Student: What is the target, and where does the binder sit on it?

Tutor: It is a relaxosome component from the Pseudomonas syringae group, possibly just one domain of it. The site is an extended surface of helices and their connecting loops. All structures and binding changes here are computational predictions, unconfirmed by measurement.

Student: The target sequence is: MKNADTSGKKVHIIRFRLTQDEMAQFDDMIKRAGCSVSDFFRKLILNQLPVFREFTGFKRRIVFIVNKAGNNISQLAYIAKAASDRGIITDSVRDKWYETLMVIESILLAGIDHAD

The starting design, an 88-residue helical minibinder, is: SDEDEEEIVVAIESEGEVMKKVIKRIEKKYNQALLVLELLEELDDDDDEELQKLIKKTKVIIKLYKKLLRAAIKELEDDDDDDDDDDD

The two are predicted to dock like this:
């Protein structure tokens, strides 16, 4: 049964097998990343940049910011373009826009270590 | 865990390739934030207080993306680029 609303939850299971040689290609990278096997492959599928243990703390933070901020500003650019083309902005779109900007600001400020 | 049983072939990235992609992604986001600001200013109505809040916040975010871009570039060039501090 798959009729439930599961927005944001991990509800899909993917199973696969790797040969010993295939898995060996990833063993070192997973160790260097310091995360679970499932987390590592999920990031690869989602096209997120990996963070390796040898990264400096600042490099690690920059990559985290980039992965976390993701598509948020791209979504705003798309909404802004649509609004400009139609000349219509609703209150709900404005509220969503402001909330998204605040999320982006929060991620960037938390990651950059100095606010000014 | 039991999610790991299917074969997946993906491109593997070195540390240096990750930082170059980081810079490209930040640059793209910075340019998109500039586009957002431009489009908001086209909609500008001096009496629309909520629109002015959006514009102000977008300007803050542009500054933060610019800071992040400079920081990422410096981290990539860290190992052999001590001539830039020379400043003619």
């Amino acid at each position: 049964m798959k009729n439930a609303d599961t927005s944001g939850k991990k509800v899909h299971i993917i199973r696969f097998r790797l040969t010993q040689d295939e898995m060996a290609q990833f063993d070192d990278m997973i160790k260097r990343a310091g995360c679970s096997v499932s987390d590592f492959f999920r990031k690869l599928i989602l096209n997120q940049l990996p963070v390796f243990r040898e990264f400096t703390g600042f490099k690690r933070r920059i990559v985290f910011i980039v992965n976390k901020a993701g598509n948020n500003i791209s979504q705003l650019a798309y909404i802004a373009k649509a609004a400009s083309d139609r000349g219509i902005i609703t209150d709900s779109v404005r509220d969503k826009w402001y909330e998204t900007l605040m999320v982006i600001e929060s991620i960037l400020l938390a990651g950059i270590d100095h606010a000014d | 865990s039991d999610e790991d049983e299917e074969e997946i072939v993906v491109a593997i990235e070195s540390e240096g390739e990750v930082m170059k992609k980081v810079i490209k992604r930040i640059e793209k986001k910075y340019n998109q934030a500039l586009l957002v600001l431009e489009l908001l200013e086209e909609l500008d109505d001096d009496d629309d207080e909520e629109l002015q809040k959006l514009i102000k916040k977008t300007k803050v975010i542009i500054k933060l993306y610019k800071k992040l871009l400079r920081a990422a570039i410096k981290e990539l060039e860290d190992d052999d680029d001590d001539d830039d501090d020379d400043d003619d």

What happens to predicted affinity when Q32S+K57E is introduced into the binder?

Tutor: It falls, so the start remains the best design so far. Binder Q32 lies against target I73 and hydrogen-bonds to S74, while binder K57 forms a salt bridge with target E105. The variant has no reliable pose. Serine may be too short, and glutamate may repel E105, but the effects cannot be separated.

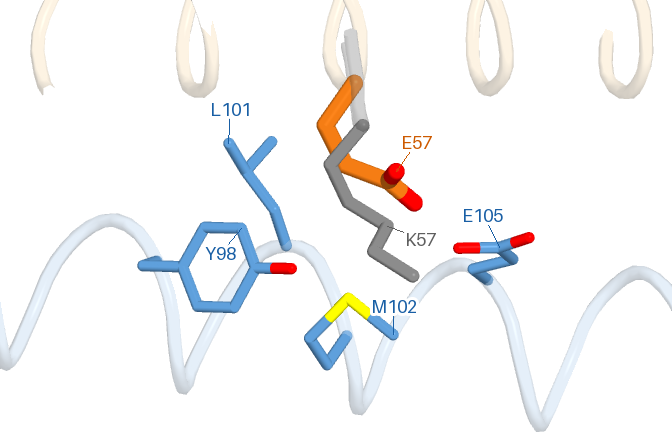
K57E beside target Y98, L101, M102 and E105, with the old side chain gray, the new one orange and target residues blue. Throughout, dashed lines are the polar contacts of just the one model drawn; the description keeps to bonds found in a majority of the models.

Student: How does E3L+I61L fare against the best design so far?

Tutor: It is predicted to fare worse and is dropped. Position 3, in the binder's first helix, makes no lasting contact either way. In its third helix, position 61 keeps target I104 but trades L101 and E105 for L108. Leucine's different branching may fit less well.

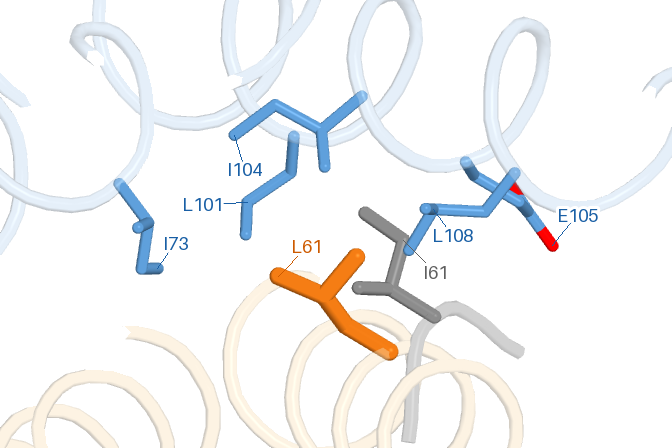
I61L with target I73, L101, I104, E105 and L108.

Student: What happens to binding when the binder carries E3V+L54Q?

Tutor: Predicted binding deteriorates sharply, and the pair is discarded. Binder L54, in the third helix, nestles against target W97, Y98 and L101. The variant cannot be placed with confidence. A polar amide on that hydrophobic patch is the likelier cause, though it is not isolated.

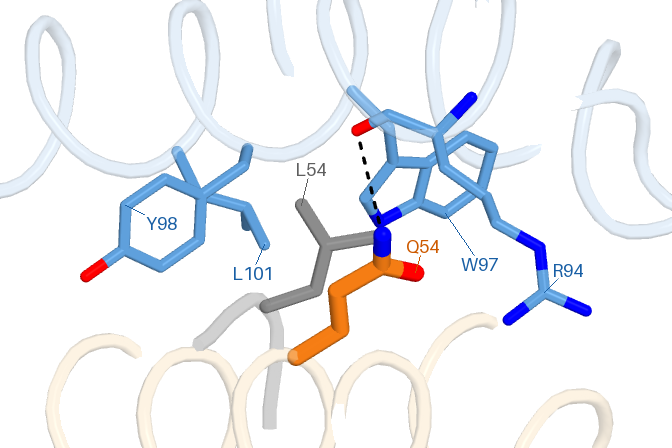
L54Q with target R94, W97, Y98 and L101.

Student: What does L39V+L51I do to affinity?

Tutor: Predicted affinity rises, making this the best design so far. In the binder's second helix, position 39 keeps target A80 and exchanges K81 for S84. Position 51, previously without steady contact, now grazes target I89, while binder D48 loses its salt bridge to target R94. Compact valine may suit the small residues opposite, but either replacement could be responsible.

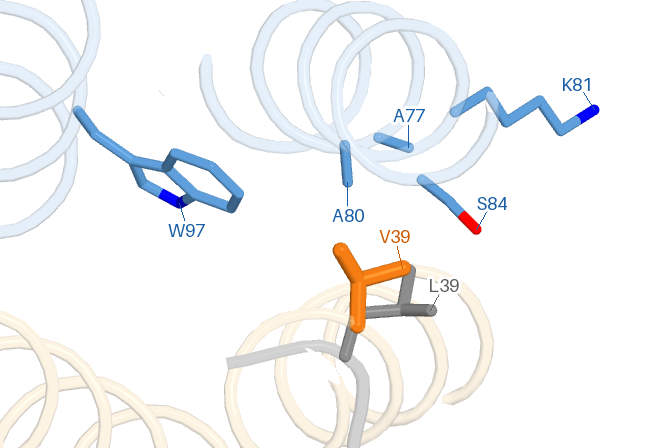
L39V with target A77, A80, K81, S84 and W97.

Student: How does L43I+E75L compare?

Tutor: It fares worse in the prediction and is not kept. Binder position 43, in the second helix, shifts from target G87 to A83. Position 75, in the third, keeps target F58 and K59 and adds I62. Binder R25 also loses a hydrogen bond to target N47. That loss, or removing an acid near K59, might outweigh the added packing.

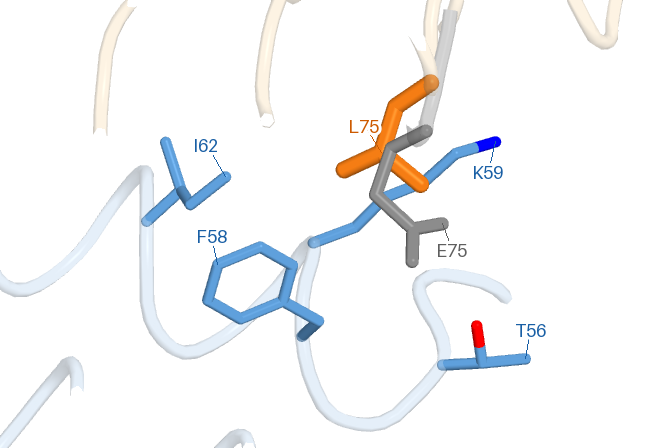
E75L with target T56, F58, K59 and I62.

Student: What happens to binding with S14D?

Tutor: It is expected to stay level, so S14 remains. This binder loop position only brushes target R32 and F52, as either serine or aspartate. The new charge apparently finds no firm partner.

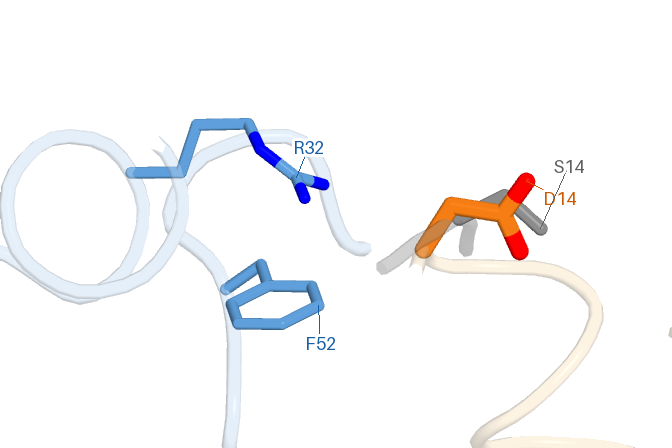
S14D with target R32 and F52.

Student: What happens to affinity when K57R is introduced?

Tutor: Predicted affinity holds steady, and lysine stays. Both side chains lie along target Y98, L101 and M102 and form a salt bridge with E105. Either long, positive residue seems to serve, although binder E42 loses its hydrogen bond to target S84 in this variant.

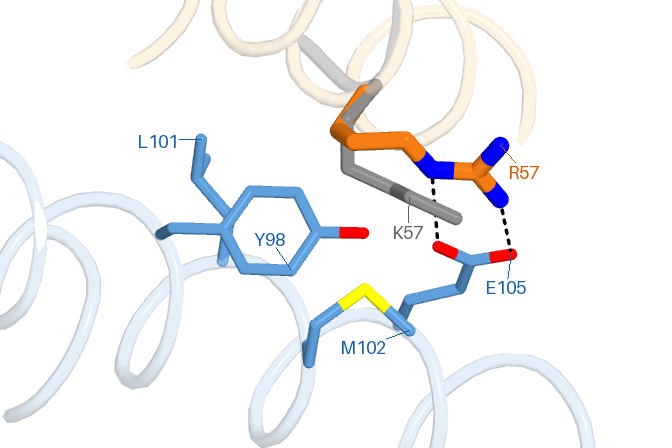
K57R with target Y98, L101, M102 and E105.

Student: How does L54K+L64I fare?

Tutor: Far worse, by prediction, so neither is kept. Binder L54 covers the patch around target W97, and L64, further along the helix, meets target L108, L109 and I112. No dependable pose emerges. Burying lysine's charge would be costly, echoing the glutamine design, but isoleucine's shape could also contribute.

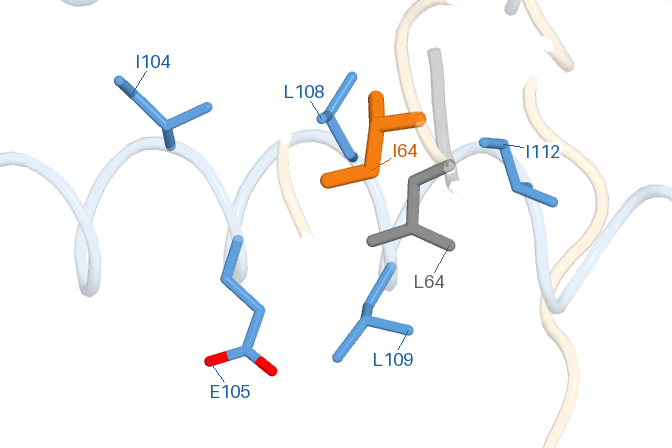
L64I, laid onto the earlier design's pose, with target I104, E105, L108, L109 and I112.

Student: What happens to binding when the binder carries E13S+V36I?

Tutor: Modelled binding improves, and this becomes the best design so far. Binder loop position 13 gives up a backbone hydrogen bond to target R32 and just skims M29. Position 36, in the second helix, keeps target L76, A77 and W97. Isoleucine may fill that hydrophobic space better, but the contacts do not settle which replacement helps.

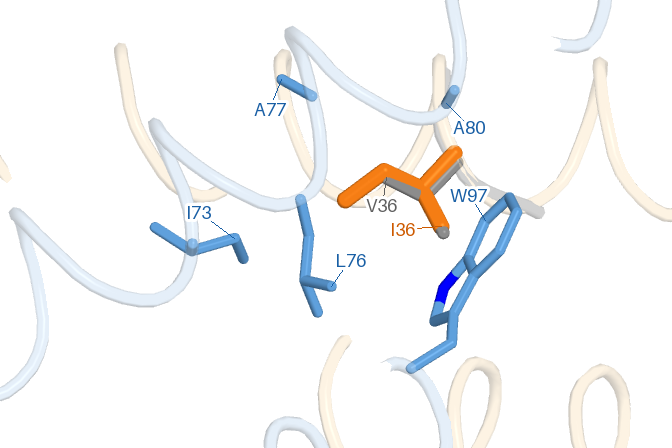
V36I with target I73, L76, A77, A80 and W97.

Student: And affinity with E5R?

Tutor: It holds steady in the prediction, so E5 stays. Neither residue at this spot in the binder's first helix engages the target consistently, which probably explains why reversing the charge matters little.

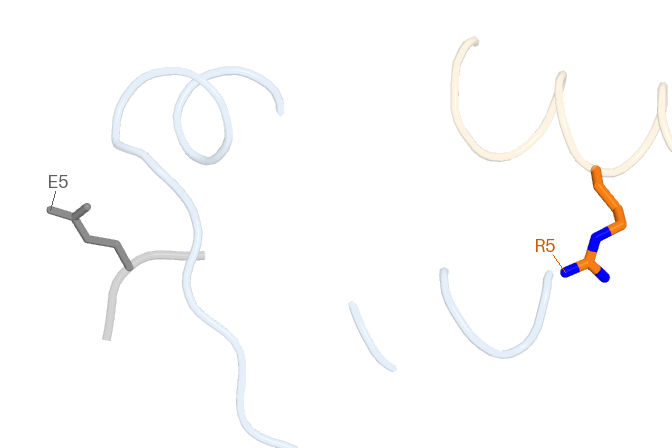
E5R, with the old binder laid onto the new pose and no target residue close enough to draw.

Student: How does L54M compare with the best design so far?

Tutor: It is predicted to fare better and takes its place. Methionine keeps target W97, Y98 and L101 while letting go of R94. Nearby, binder I51 packs against target I89 and R94, and binder D48 regains its salt bridge to R94. A flexible side chain that is still hydrophobic may let this region settle more snugly. As a lone replacement, it earns the credit.

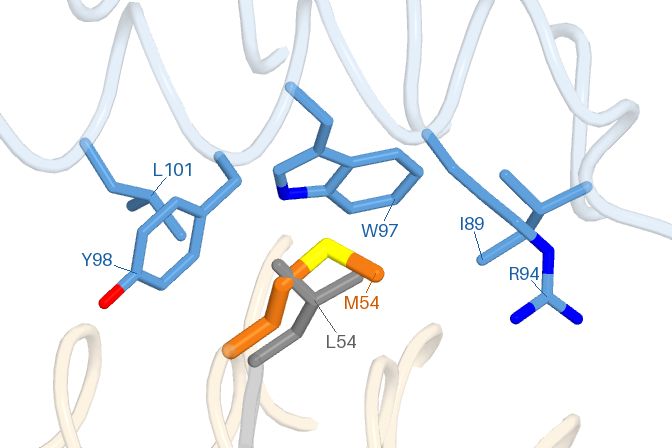
L54M with target I89, R94, W97, Y98 and L101.

Student: What happens to binding with E3D+L43D?

Tutor: Computed binding deteriorates greatly, and the pair is dropped. Binder position 3 still has no steady partner. L43 rests on target A83, G87 and I89, whereas aspartate only grazes I89 and R94. Binder I51 loses target I89 too. A short, charged side chain probably disrupts this nonpolar cluster.

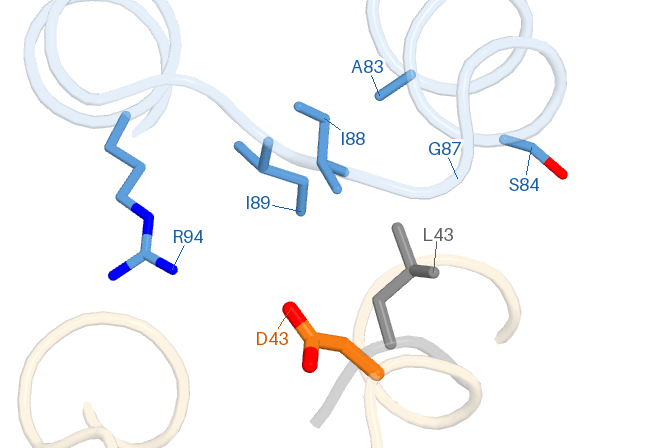
L43D with target A83, S84, G87, I88, I89 and R94.

Student: What does D2E+L40E do to affinity?

Tutor: Predicted affinity holds steady, so neither is adopted. Binder position 2 makes no regular contact before or after. At 40, in the second helix, glutamate preserves leucine's packing against target W97 and adds a hydrogen bond to it. Losses elsewhere, including the salt bridge from binder E15 to target K59, may offset any gain.

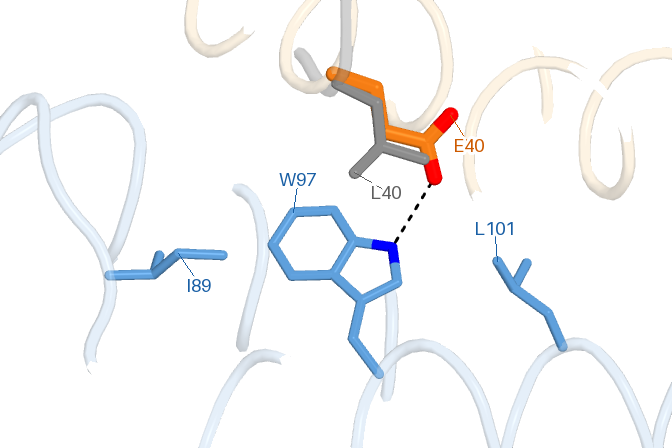
L40E with target I89, W97 and L101.

Student: How does S13E+K29Q fare?

Tutor: It fares better in the prediction and becomes the best design so far. Binder position 13 returns to glutamate and only brushes target R32, where the serine's backbone had come to form a hydrogen bond. Position 29, in the second helix, still lies against target G70 and I73, but swaps hydrogen bonds to S74 and the G70 backbone for one to the V66 backbone. Binder I36 also reaches target I73. Neutral glutamine may suit this uncharged stretch, though its effect is not isolated.

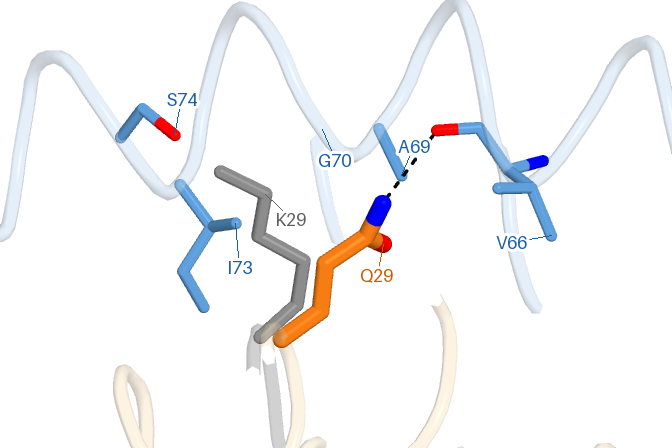
K29Q with target V66, A69, G70, I73 and S74.

Student: What happens to binding when the binder carries V18I+Q32Y?

Tutor: It is expected to stay level, and the pair is not carried forward. Binder position 18, early in the second helix, keeps target F52 and trades F55 for P50. Tyrosine at 32 retains target I73 and A77, with packing against S74 replacing the hydrogen bond. That bond therefore seems dispensable when a large side chain covers the same surface.

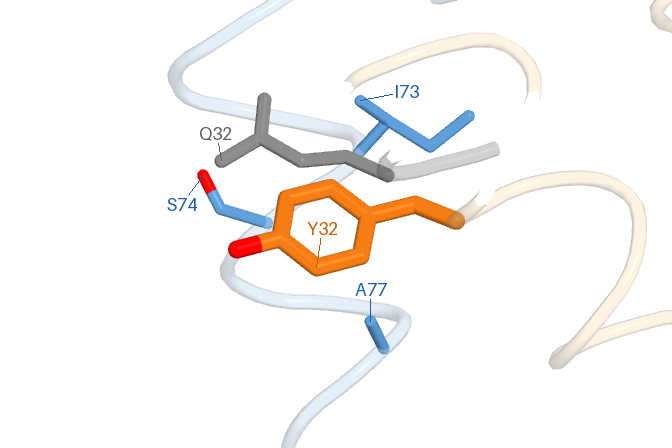
Q32Y with target I73, S74 and A77.

Student: What happens to affinity when V39F+I61Y is introduced?

Tutor: Predicted affinity falls steeply, so both are discarded. Binder V39 sits against target A80 and S84, and binder I61 against target L101, I104 and E105. The variant yields no trustworthy pose. Either aromatic ring, or both, may be too bulky for these spaces.

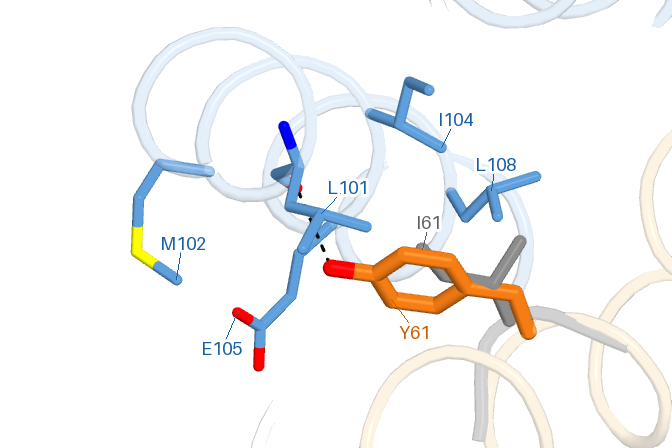
I61Y with target L101, M102, I104, E105 and L108.

Student: How does A71I+E75R compare?

Tutor: It is predicted to fare about equally and is not kept. In the binder's third helix, position 71 keeps target F58 and adds A115, while 75 keeps F58 and loses K59. Extra packing might balance the loss of an acid near that lysine, or both changes may matter little.

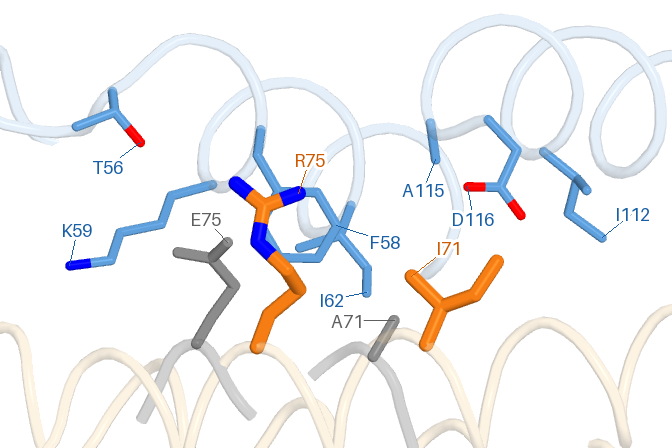
A71I+E75R with target T56, F58, K59, I62, I112, A115 and D116.

Student: Which design comes out best overall?

Tutor: The one reached with S13E+K29Q. Relative to the start it carries K29Q+V36I+L39V+L51I+L54M, with position 13 back at glutamate. It is predicted to bind far better, with a confidently modelled interface.

Its sequence is: SDEDEEEIVVAIESEGEVMKKVIKRIEKQYNQALLILEVLEELDDDDDEEIQKMIKKTKVIIKLYKKLLRAAIKELEDDDDDDDDDDD

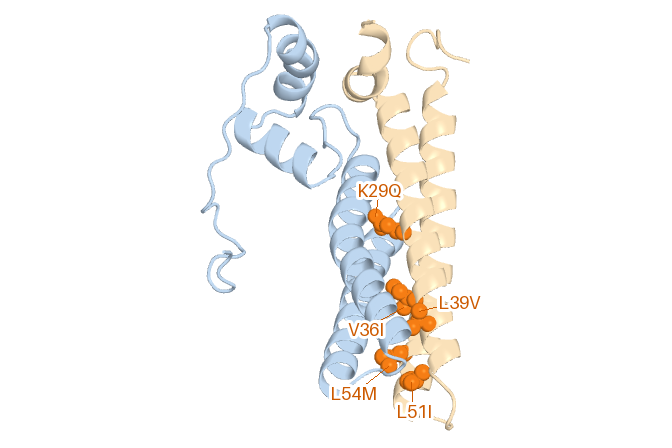
The whole final complex, with the target pale blue, the binder pale orange and side chains that differ from the start as orange spheres.

Student: So what does this target want from a binder?

Tutor: The predictions favor well-fitted hydrophobic side chains along the binder's second and third helices. The clearest preference is methionine at binder 54, against target W97, Y98 and L101. Around it, the favored design places I36 against target L76 and W97, compact V39 against A80, and L43 and I51 against I89. Binder I61, L64 and L68 continue the strip across target I104, L108 and I112, while binder V18 and V22 cover target F55 and L49.

Polar residues complete the interface. Binder 57 suits lysine or arginine opposite target E105, and binder acids pair with target K59 and R94. Glutamine at binder 29 reaches the target's backbone, and 32 accommodates glutamine or tyrosine.

The predictions argue against polar or charged residues at binder 54, aspartate at 43, aromatic bulk at 39 and 61, and an acid at 57, although all these warnings come from paired replacements. Even swapping leucine and isoleucine deserves care in the packed regions, whereas the charge changes at binder 5 and 14 make little predicted difference.